# Fitting a minibinder to ribosome-binding factor A

How does a small protein grip a surface where exposed hydrophobic side chains lie among charges and loops? Covering the oily patches releases water, but each polar group buried along the way needs a new partner. This is the problem posed by ribosome-binding factor A from an unclassified Candidatus Omnitrophota bacterium.

Target sequence: MGRIDRVNQEVKKEVSRVIFQELSDPRLSLVTITSVDVSRDLRNAKIKFSVLGEEKQIQAAQNALNSARGLIRKFVGKNVRMRYTPEINFEYDQSLASSARIDQTLQEIDDERQEDHSGNKEE

Starting binder, 92 residues: SKEKEERIRALITRIANTIDSVYANLDKLAALGDGQEEERDFTRFLIELQLGKIEELMAELKSLVDQVGDPKFRRQFNILEAKVKDQKERLQ

A model of the two together, with the target as the first chain:
């Protein structure tokens, strides 16, 4: 693994960590970081993400990531050893298909509730 | 209270969605082969982050479900708990 490839992986891990551990924005709960491409001069990072959901969830995630860009960059600069902390740009990863697992757990919970409903329903 | 019940529902939704993401990542992890060790490492790292967050949210959910005492929420909590246990076992 080359030097820039290791930087890419370290940034990918740190951005993912920040999203799950440091940010509480619900629009990001289904976001996954899929790739990081840090320029050789370390001034720019293109970060691709995927989202479980439809266009509305994708746009909401894009907006949330853009709003958090400064905070995410701060954590990257603090926790990833680089000569320069790159400017961070988030881009939706159009190469990924939706997961077949979307809403499966919520549907299971709803089905359990429907089975209980057969005996009594309250409003 | 009404406020506690609203928080319970929000937690259940967030935990359930994260559980679905973990299952997708477990499926991905199982499908990755020997020549893809870097992607396997990141996928495992991501699953561990997600499970850590689920554990945190499950603890808050448990506290609220205990306080409200509604058997419906208890059953929903038990479903989520079983899935988390299954996911941890698959990760080993």
């Amino acid at each position: 693994m080359g030097r820039i490839d290791r930087v890419n992986q370290e940034v990918k891990k740190e951005v993912s960590r920040v999203i799950f551990q440091e940010l509480s924005d619900p629009r990001l709960s289904l976001v996954t970081i899929t790739s990081v491409d840090v320029s050789r001069d370390l001034r720019n990072a293109k970060i691709k993400f995927s989202v479980l959901g439809e266009e509305k969830q994708i746009q909401a995630a894009q907006n949330a990531l853009n709003s958090a860009r400064g905070l995410i960059r701060k954590f990257v600069g603090k926790n990833v050893r680089m000569r320069y902390t790159p400017e961070i740009n988030f881009e939706y990863d159009q190469s990924l298909a939706s997961s077949a697992r979307i809403d499966q757990t919520l549907q299971e919970i709803d089905d359990e509730r429907q089975e209980d409903h057969s005996g009594n329903k309250e409003e | 209270s009404k406020e506690k019940e609203e928080r319970i529902r929000a937690l259940i939704t967030r935990i359930a969605n994260t559980i679905d993401s973990v299952y997708a990542n477990l499926d991905k992890l199982a499908a990755l082969g020997d020549g893809q060790e870097e992607e396997r490492d990141f996928t495992r790292f991501l699953i561990e982050l997600q499970l850590g967050k689920i554990e945190e949210l499950m603890a808050e959910l448990k506290s609220l479900v205990d306080q409200v005492g509604d058997p419906k929420f208890r059953r929903q909590f038990n479903i989520l708990e079983a899935k988390v246990k299954d996911q941890k076992e698959r990760l080993q």

All structures and binding effects here are inferred by computation, not observed in experiments. The binder meets the target with three helices. Each mutant is compared with the parent sequence, meaning the best design so far. Target residues are always identified as such, and all others are the binder's.

## 1. A16→T and N17→H

What happens when helix 1 takes two larger side chains, through A16→T and N17→H? The modelled interaction gets weaker. A16 rests against target T105 and L106, and N17 against target L30, while neither replacement keeps a steady contact. The extra bulk may stop the helix from settling, though either edit could be responsible.

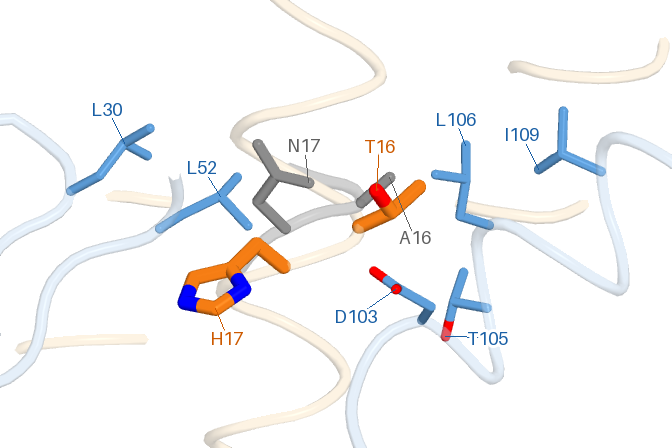
A16→T and N17→H near target L30, T105 and L106, with old side chains in gray, new ones in orange and target residues in blue. Dashes in these pictures mark polar contacts in a single prediction; the discussion ignores those that don't recur across predictions.

## 2. F42→Y and I79→K

How does the binder fare with F42→Y in helix 2 and I79→K in helix 3? It is predicted to bind more tightly, and both edits enter the parent sequence. Y42 keeps the ring's contacts with target K12, K13 and S16, and adds hydrogen bonds to target S16 and the backbone of target I33. K79 stays against target I109 but gives up isoleucine's packing with target E112. The new hydroxyl is a plausible source of the gain, although the edits are not separated.

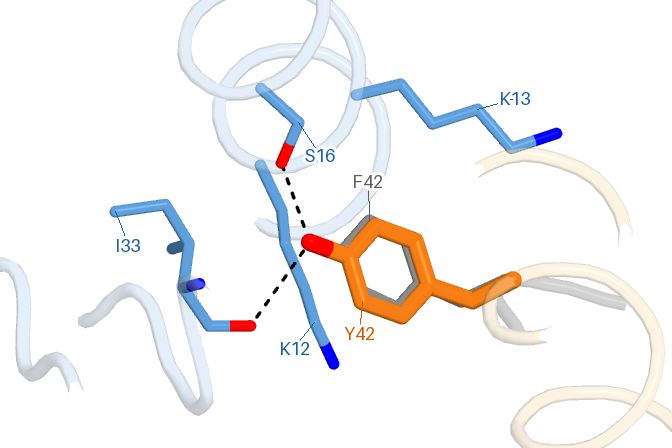
F42→Y beside target K12, K13, S16 and I33.

## 3. A16→I and F45→I

What does isoleucine do in helices 1 and 2, as A16→I and F45→I? The pair is predicted to destabilize the complex severely. In the parent sequence, A16 meets target T105 and L106, and F45 lies against target K13. The mutant cannot be placed reliably, so crowding at 16 and loss of the ring at 45 are only possible explanations.

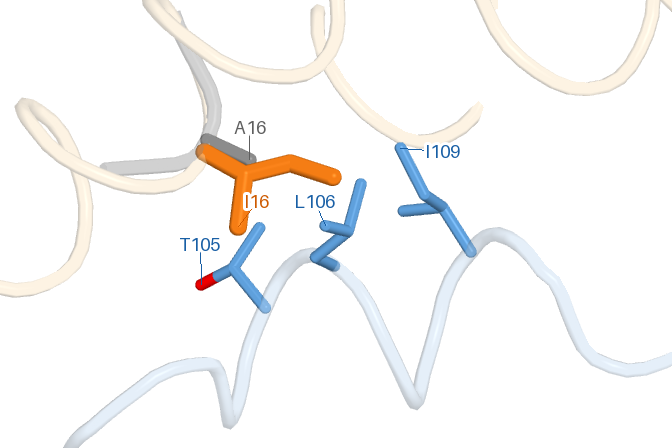
A16→I, laid onto the parent sequence's pose, near target T105, L106 and I109.

## 4. T18→H and K83→N

What follows from T18→H in helix 1 with K83→N in helix 3? Predicted binding becomes far weaker, with no dependable arrangement of the complex. T18 only grazes target S29, whereas K83 leans on target T105 and forms a salt bridge with target E108. Short, neutral asparagine cannot supply that bridge, which may matter, but the histidine could also contribute.

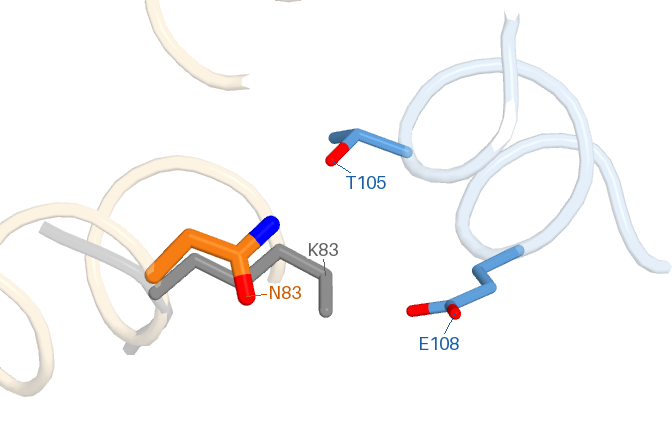
K83→N, superimposed on the parent sequence's pose, with target T105 and E108.

## 5. I12→L

Does moving a side-chain branch matter, as I12→L does in helix 1? The modelled interaction stays about the same, so I12 remains. Isoleucine skims target L106 and I109. Leucine sits more fully against the latter, and Q76 gains a hydrogen bond to that residue's backbone, yet these additions bring no clear benefit.

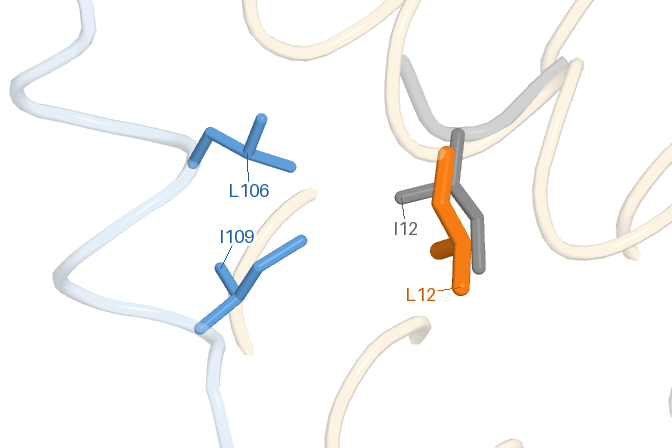
I12→L next to target L106 and I109.

## 6. N17→D and S21→V

What comes of adding an acid and a hydrophobe to helix 1, with N17→D and S21→V? The modelled interaction gets much stronger, and both edits are carried forward. S21 hardly reaches target S29, T32 and L52, but V21 nestles against target L30 and L52. D17 still touches target L30, although its charge lies near the similarly negative target D103. Elsewhere, L46 loses contact with target F20 and T32. Covering the two leucines may outweigh these costs, but the credit belongs to the pair.

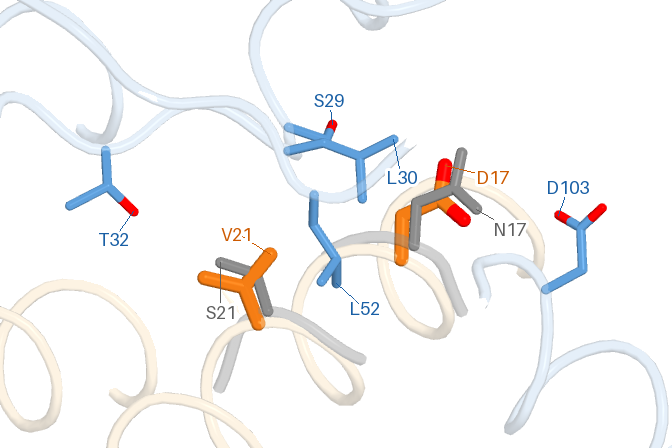
N17→D and S21→V among target L30, L52 and D103.

## 7. V21→R and E38→D

How do V21→R in helix 1 and E38→D in helix 2 play out? This mutant is predicted to bind far more weakly. R21 trades valine's packing with target L30 and L52 for a hydrogen bond to the backbone of target L30. D38 rests on target M1 rather than target Q9, which it hydrogen-bonds through backbone. Placing a charge at a hydrophobic patch is a likely cost, though the shorter acid may share the blame.

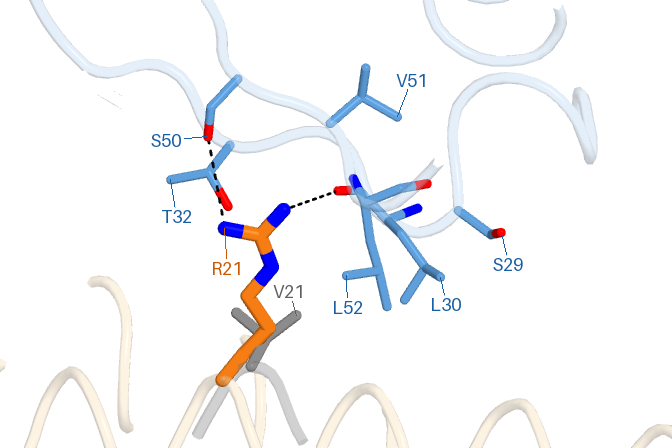
V21→R with target S29, L30, T32 and L52.

## 8. T13→S

What is one methyl group worth, when T13→S removes it from helix 1? Predicted binding is essentially unchanged, and T13 stays. Both side chains merely brush target L106, so there seems to be little at stake.

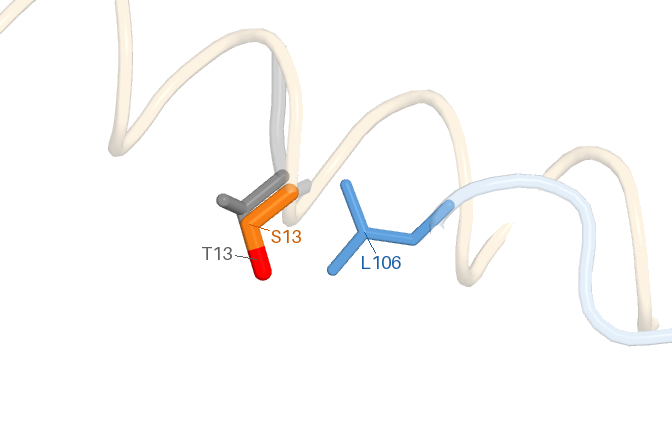
T13→S beside target L106.

## 9. D20→Q and L49→E

What if D20→Q takes a charge from helix 1 while L49→E adds one to helix 2? The computed interaction weakens drastically, leaving no trustworthy pose. D20 hydrogen-bonds to the backbone of target Q104 and T105 and to the latter's side chain, a geometry that longer glutamine may not reproduce. L49 lies across target S16, R17, F20 and Q21, where burying glutamate could be costly. Either edit might explain the loss.

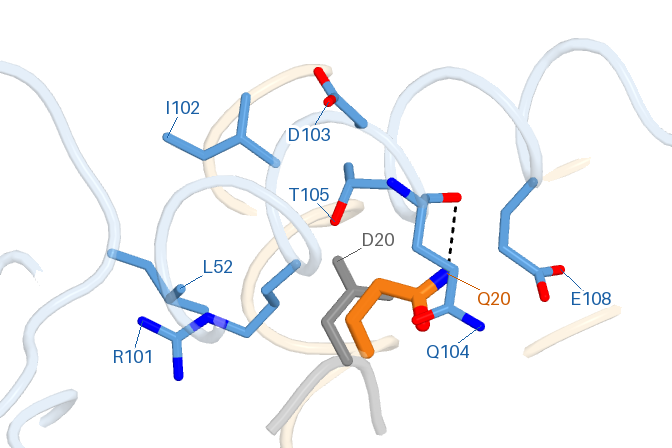
D20→Q near target D103, Q104 and T105.

## 10. Q50→Y

How does an aromatic ring serve in helix 2, through Q50→Y? The edit is predicted to destabilize the complex. Like glutamine, tyrosine contacts target F20, and it adds a hydrogen bond to target T32, while R14 loses its packing with target S24. These contacts do not clearly explain the decline.

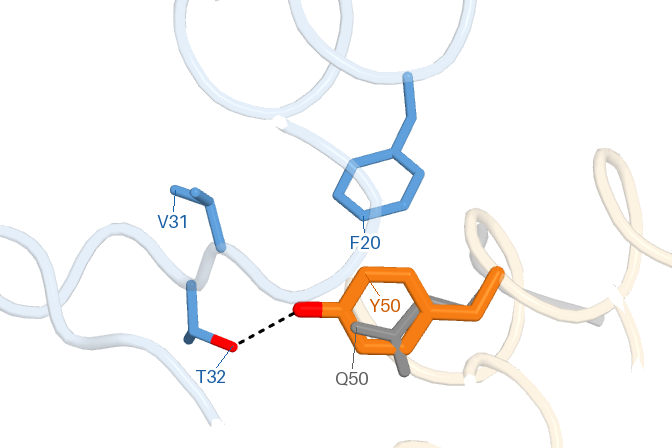
Q50→Y alongside target F20, V31 and T32.

## 11. R14→M

What changes when R14→M removes a positive charge from helix 1? Modelled binding holds roughly level, and the parent sequence keeps R14. Arginine touches target S24 and hydrogen-bonds to its backbone, whereas methionine settles on target P26. One modest interaction appears to substitute for another.

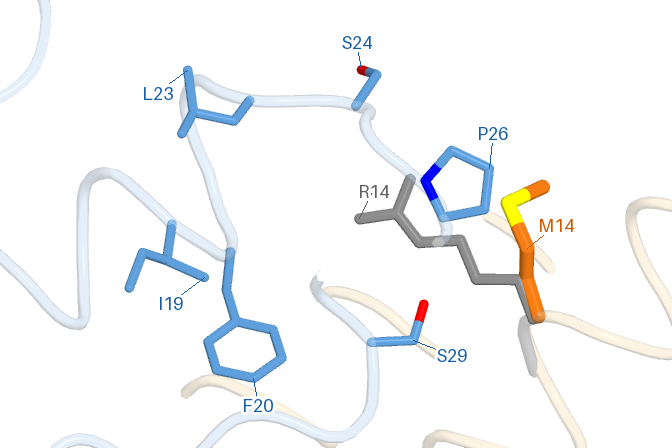
R14→M near target S24 and P26.

## 12. V21→I

Does one extra carbon register, with V21→I in helix 1? The mutant is predicted to bind more weakly. Isoleucine contacts target L30 and L52 just as valine does, while packing lapses between R14 and target S24 and between D20 and target Q104. Mutant 11 tolerates both losses, so they are an incomplete explanation. Space at position 21 may simply be limited.

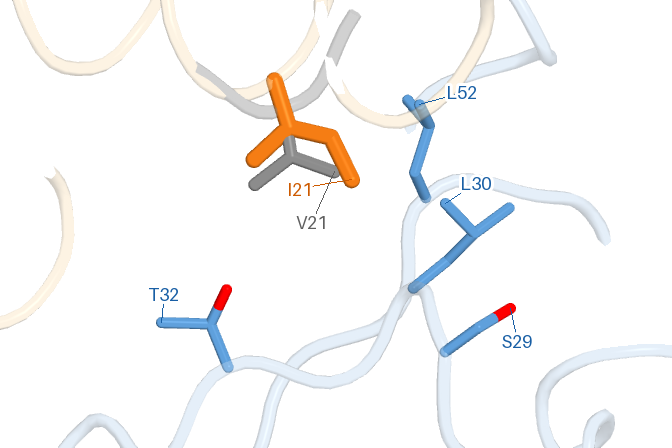
V21→I beside target L30 and L52.

## 13. K79→N

What results from K79→N, which puts a short, neutral side chain in helix 3? The predicted strength of binding hardly moves, and K79 is retained. In the current parent sequence, lysine lies against target I109 and forms a salt bridge with target E112. Asparagine only skirts target I109, suggesting that the bridge is worth little, as is common for charge pairs exposed to water.

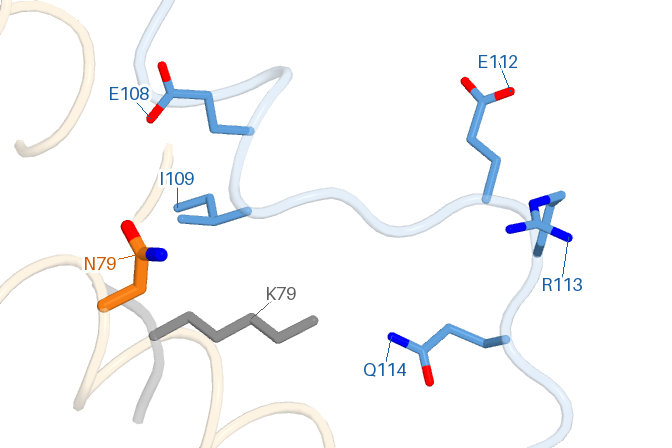
K79→N with target I109 and E112.

## 14. K79→R

And what about a larger cation there, K79→R? The modelled interaction is again about as strong, so the edit is not adopted. Arginine keeps the contact with target I109, hydrogen-bonds to its backbone, and pairs with target D111 in place of target E112. Position 79 seems to accept quite different polar arrangements.

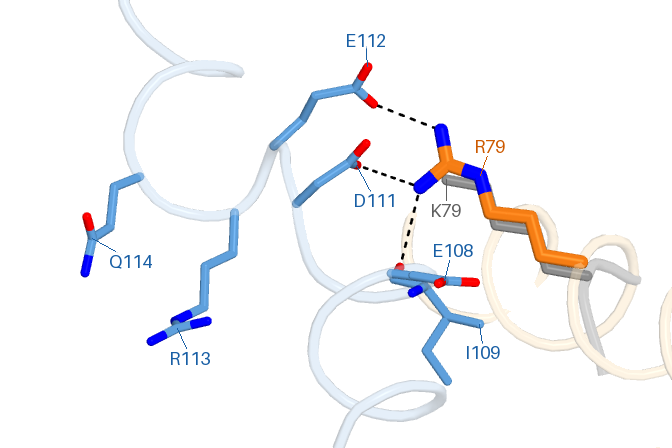
K79→R near target I109, D111 and E112.

## 15. Y42→W

How does helix 2 respond to a bigger ring, Y42→W? A large drop in binding strength is predicted. Tryptophan still lies against target K12 and K13, but the hydrogen bonds to target S16 and the backbone of target I33 disappear, as does packing between E38 and target Q9. This single edit suggests that the site suits tyrosine's size and the placement of its hydroxyl.

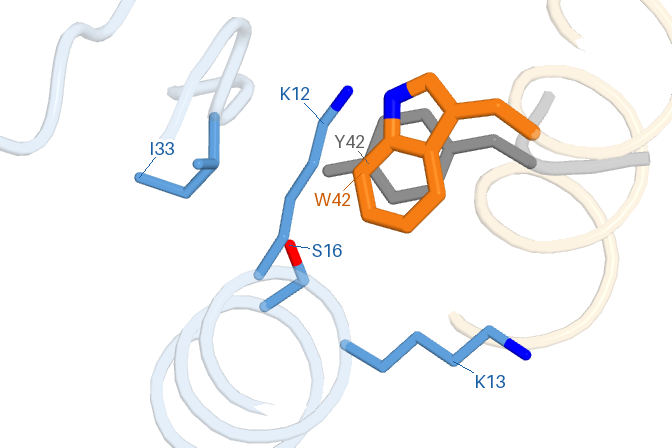
Y42→W among target K12, K13, S16 and I33.

## 16. D17→T and Q50→K

Where do D17→T in helix 1 and Q50→K in helix 2 lead? The modelled interaction gets much weaker. Threonine removes the like-charge pairing with target D103, but it scarcely reaches target L30, and V21 loses that leucine too. K50 keeps glutamine's contact with target F20. Uncovering target L30 may cost more than relieving the repulsion gains, although the lysine's effect is not isolated.

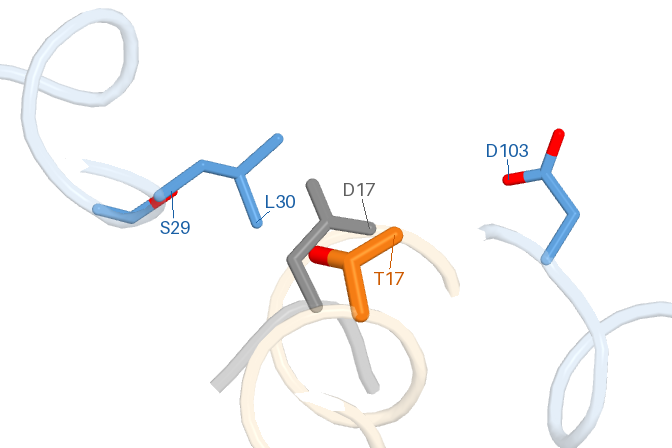
D17→T near target S29, L30 and D103.

## 17. R14→Y and K53→R

What do R14→Y in helix 1 and K53→R in helix 2 do together? They are predicted to destabilize the complex. Y14 contacts target P26 and S29, giving up arginine's hold on target S24. R53 now hydrogen-bonds to target S24, whereas lysine only grazes target F20, and D20 loses its packing with target Q104. This reshuffling does not reveal which edit hurts.

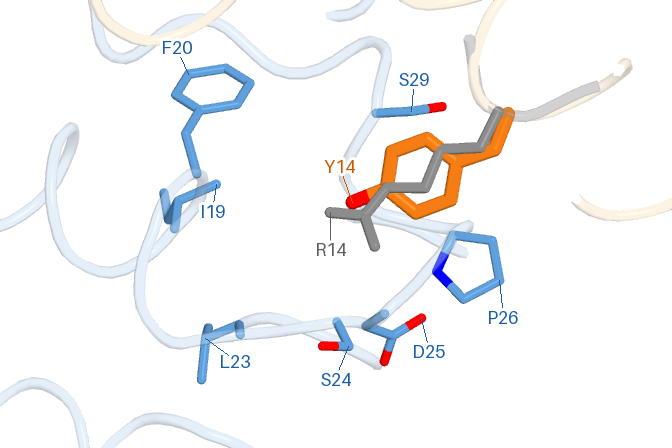
R14→Y with target S24, P26 and S29.

## 18. E38→L and L80→T

What if E38→L makes helix 2 more hydrophobic while L80→T makes helix 3 more polar? Weaker binding is predicted. L38 touches target M1 and Q9, with a backbone hydrogen bond to the latter replacing glutamate's bond, while T80 loses leucine's steady contact with target I109. The binder shifts, and A16 parts from target L106. Lost hydrophobic support is a plausible cause, but neither edit is tested alone.

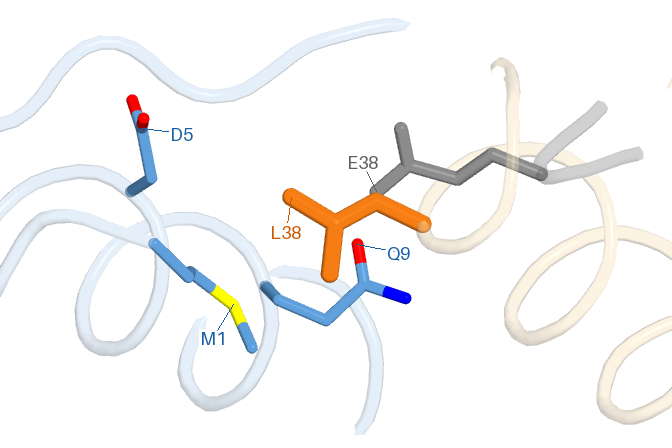
E38→L near target M1, D5 and Q9.

## 19. R14→W

How does an indole ring behave in helix 1, with R14→W? The edit is predicted to stabilize the complex, and it joins the parent sequence. Tryptophan gives up arginine's hydrogen bond to the backbone of target S24 but spreads across target S24, D25 and P26, a stretch that neither methionine nor tyrosine spans. That broad contact apparently compensates, even though E38 lets go of target Q9.

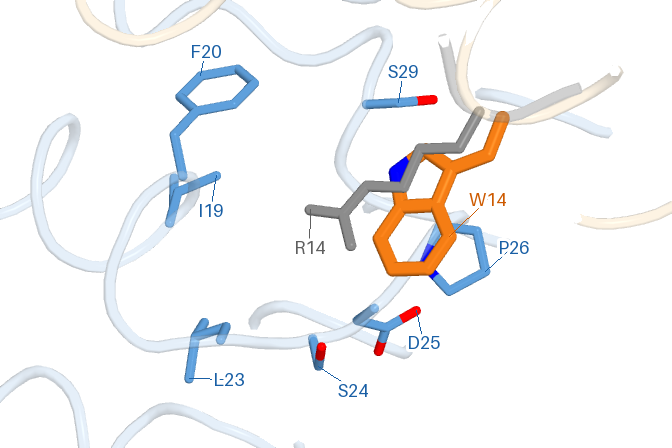
R14→W beside target S24, D25 and P26.

## What this target wants

The best design overall is mutant 19, which carries R14→W, N17→D, S21→V, F42→Y and I79→K. It is predicted to bind far more tightly than the starting binder, with a confidently modelled interface.

Its sequence: SKEKEERIRALITWIADTIDVVYANLDKLAALGDGQEEERDYTRFLIELQLGKIEELMAELKSLVDQVGDPKFRRQFNKLEAKVKDQKERLQ

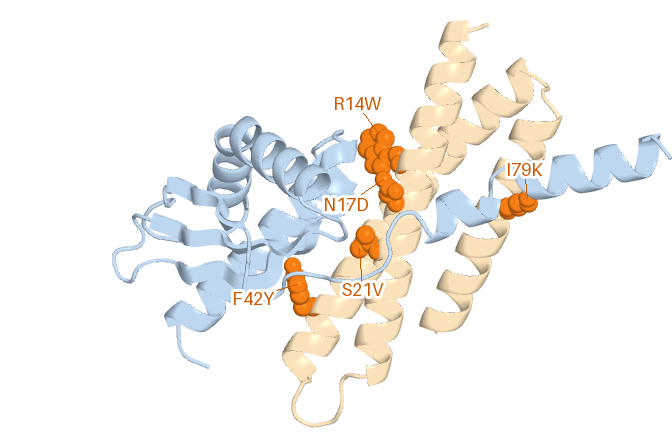
The whole final complex, with the target in pale blue, the binder in pale orange and side chains that differ from the start as orange spheres.

The predictions most clearly favor three side chains, each supported by a single-edit comparison. Position 14 takes a broad tryptophan ring over target S24 to P26. Position 21 takes a compact valine against target L30 and L52. Position 42 takes tyrosine, which lies along target K12 and K13 while hydrogen-bonding to target S16 and the backbone of target I33.

Paired edits give less certain support for a small A16 against target T105 and L106, a D17 that covers target L30, and a D20 that engages the backbone of target D103 to T105. The same caution applies to hydrophobic F45, L49 and L80, and to the salt bridge between K83 and target E108. Positions 12, 13 and 79 tolerate the single edits tried.

The predictions argue against enlarging V21 or Y42 and against tyrosine at 50, and they hint that hydrophobic contacts at 21, 49 and 80 should not be traded for polar ones. Overall, they favor side chains that fit their patch of the target over those that merely add a hydrogen bond.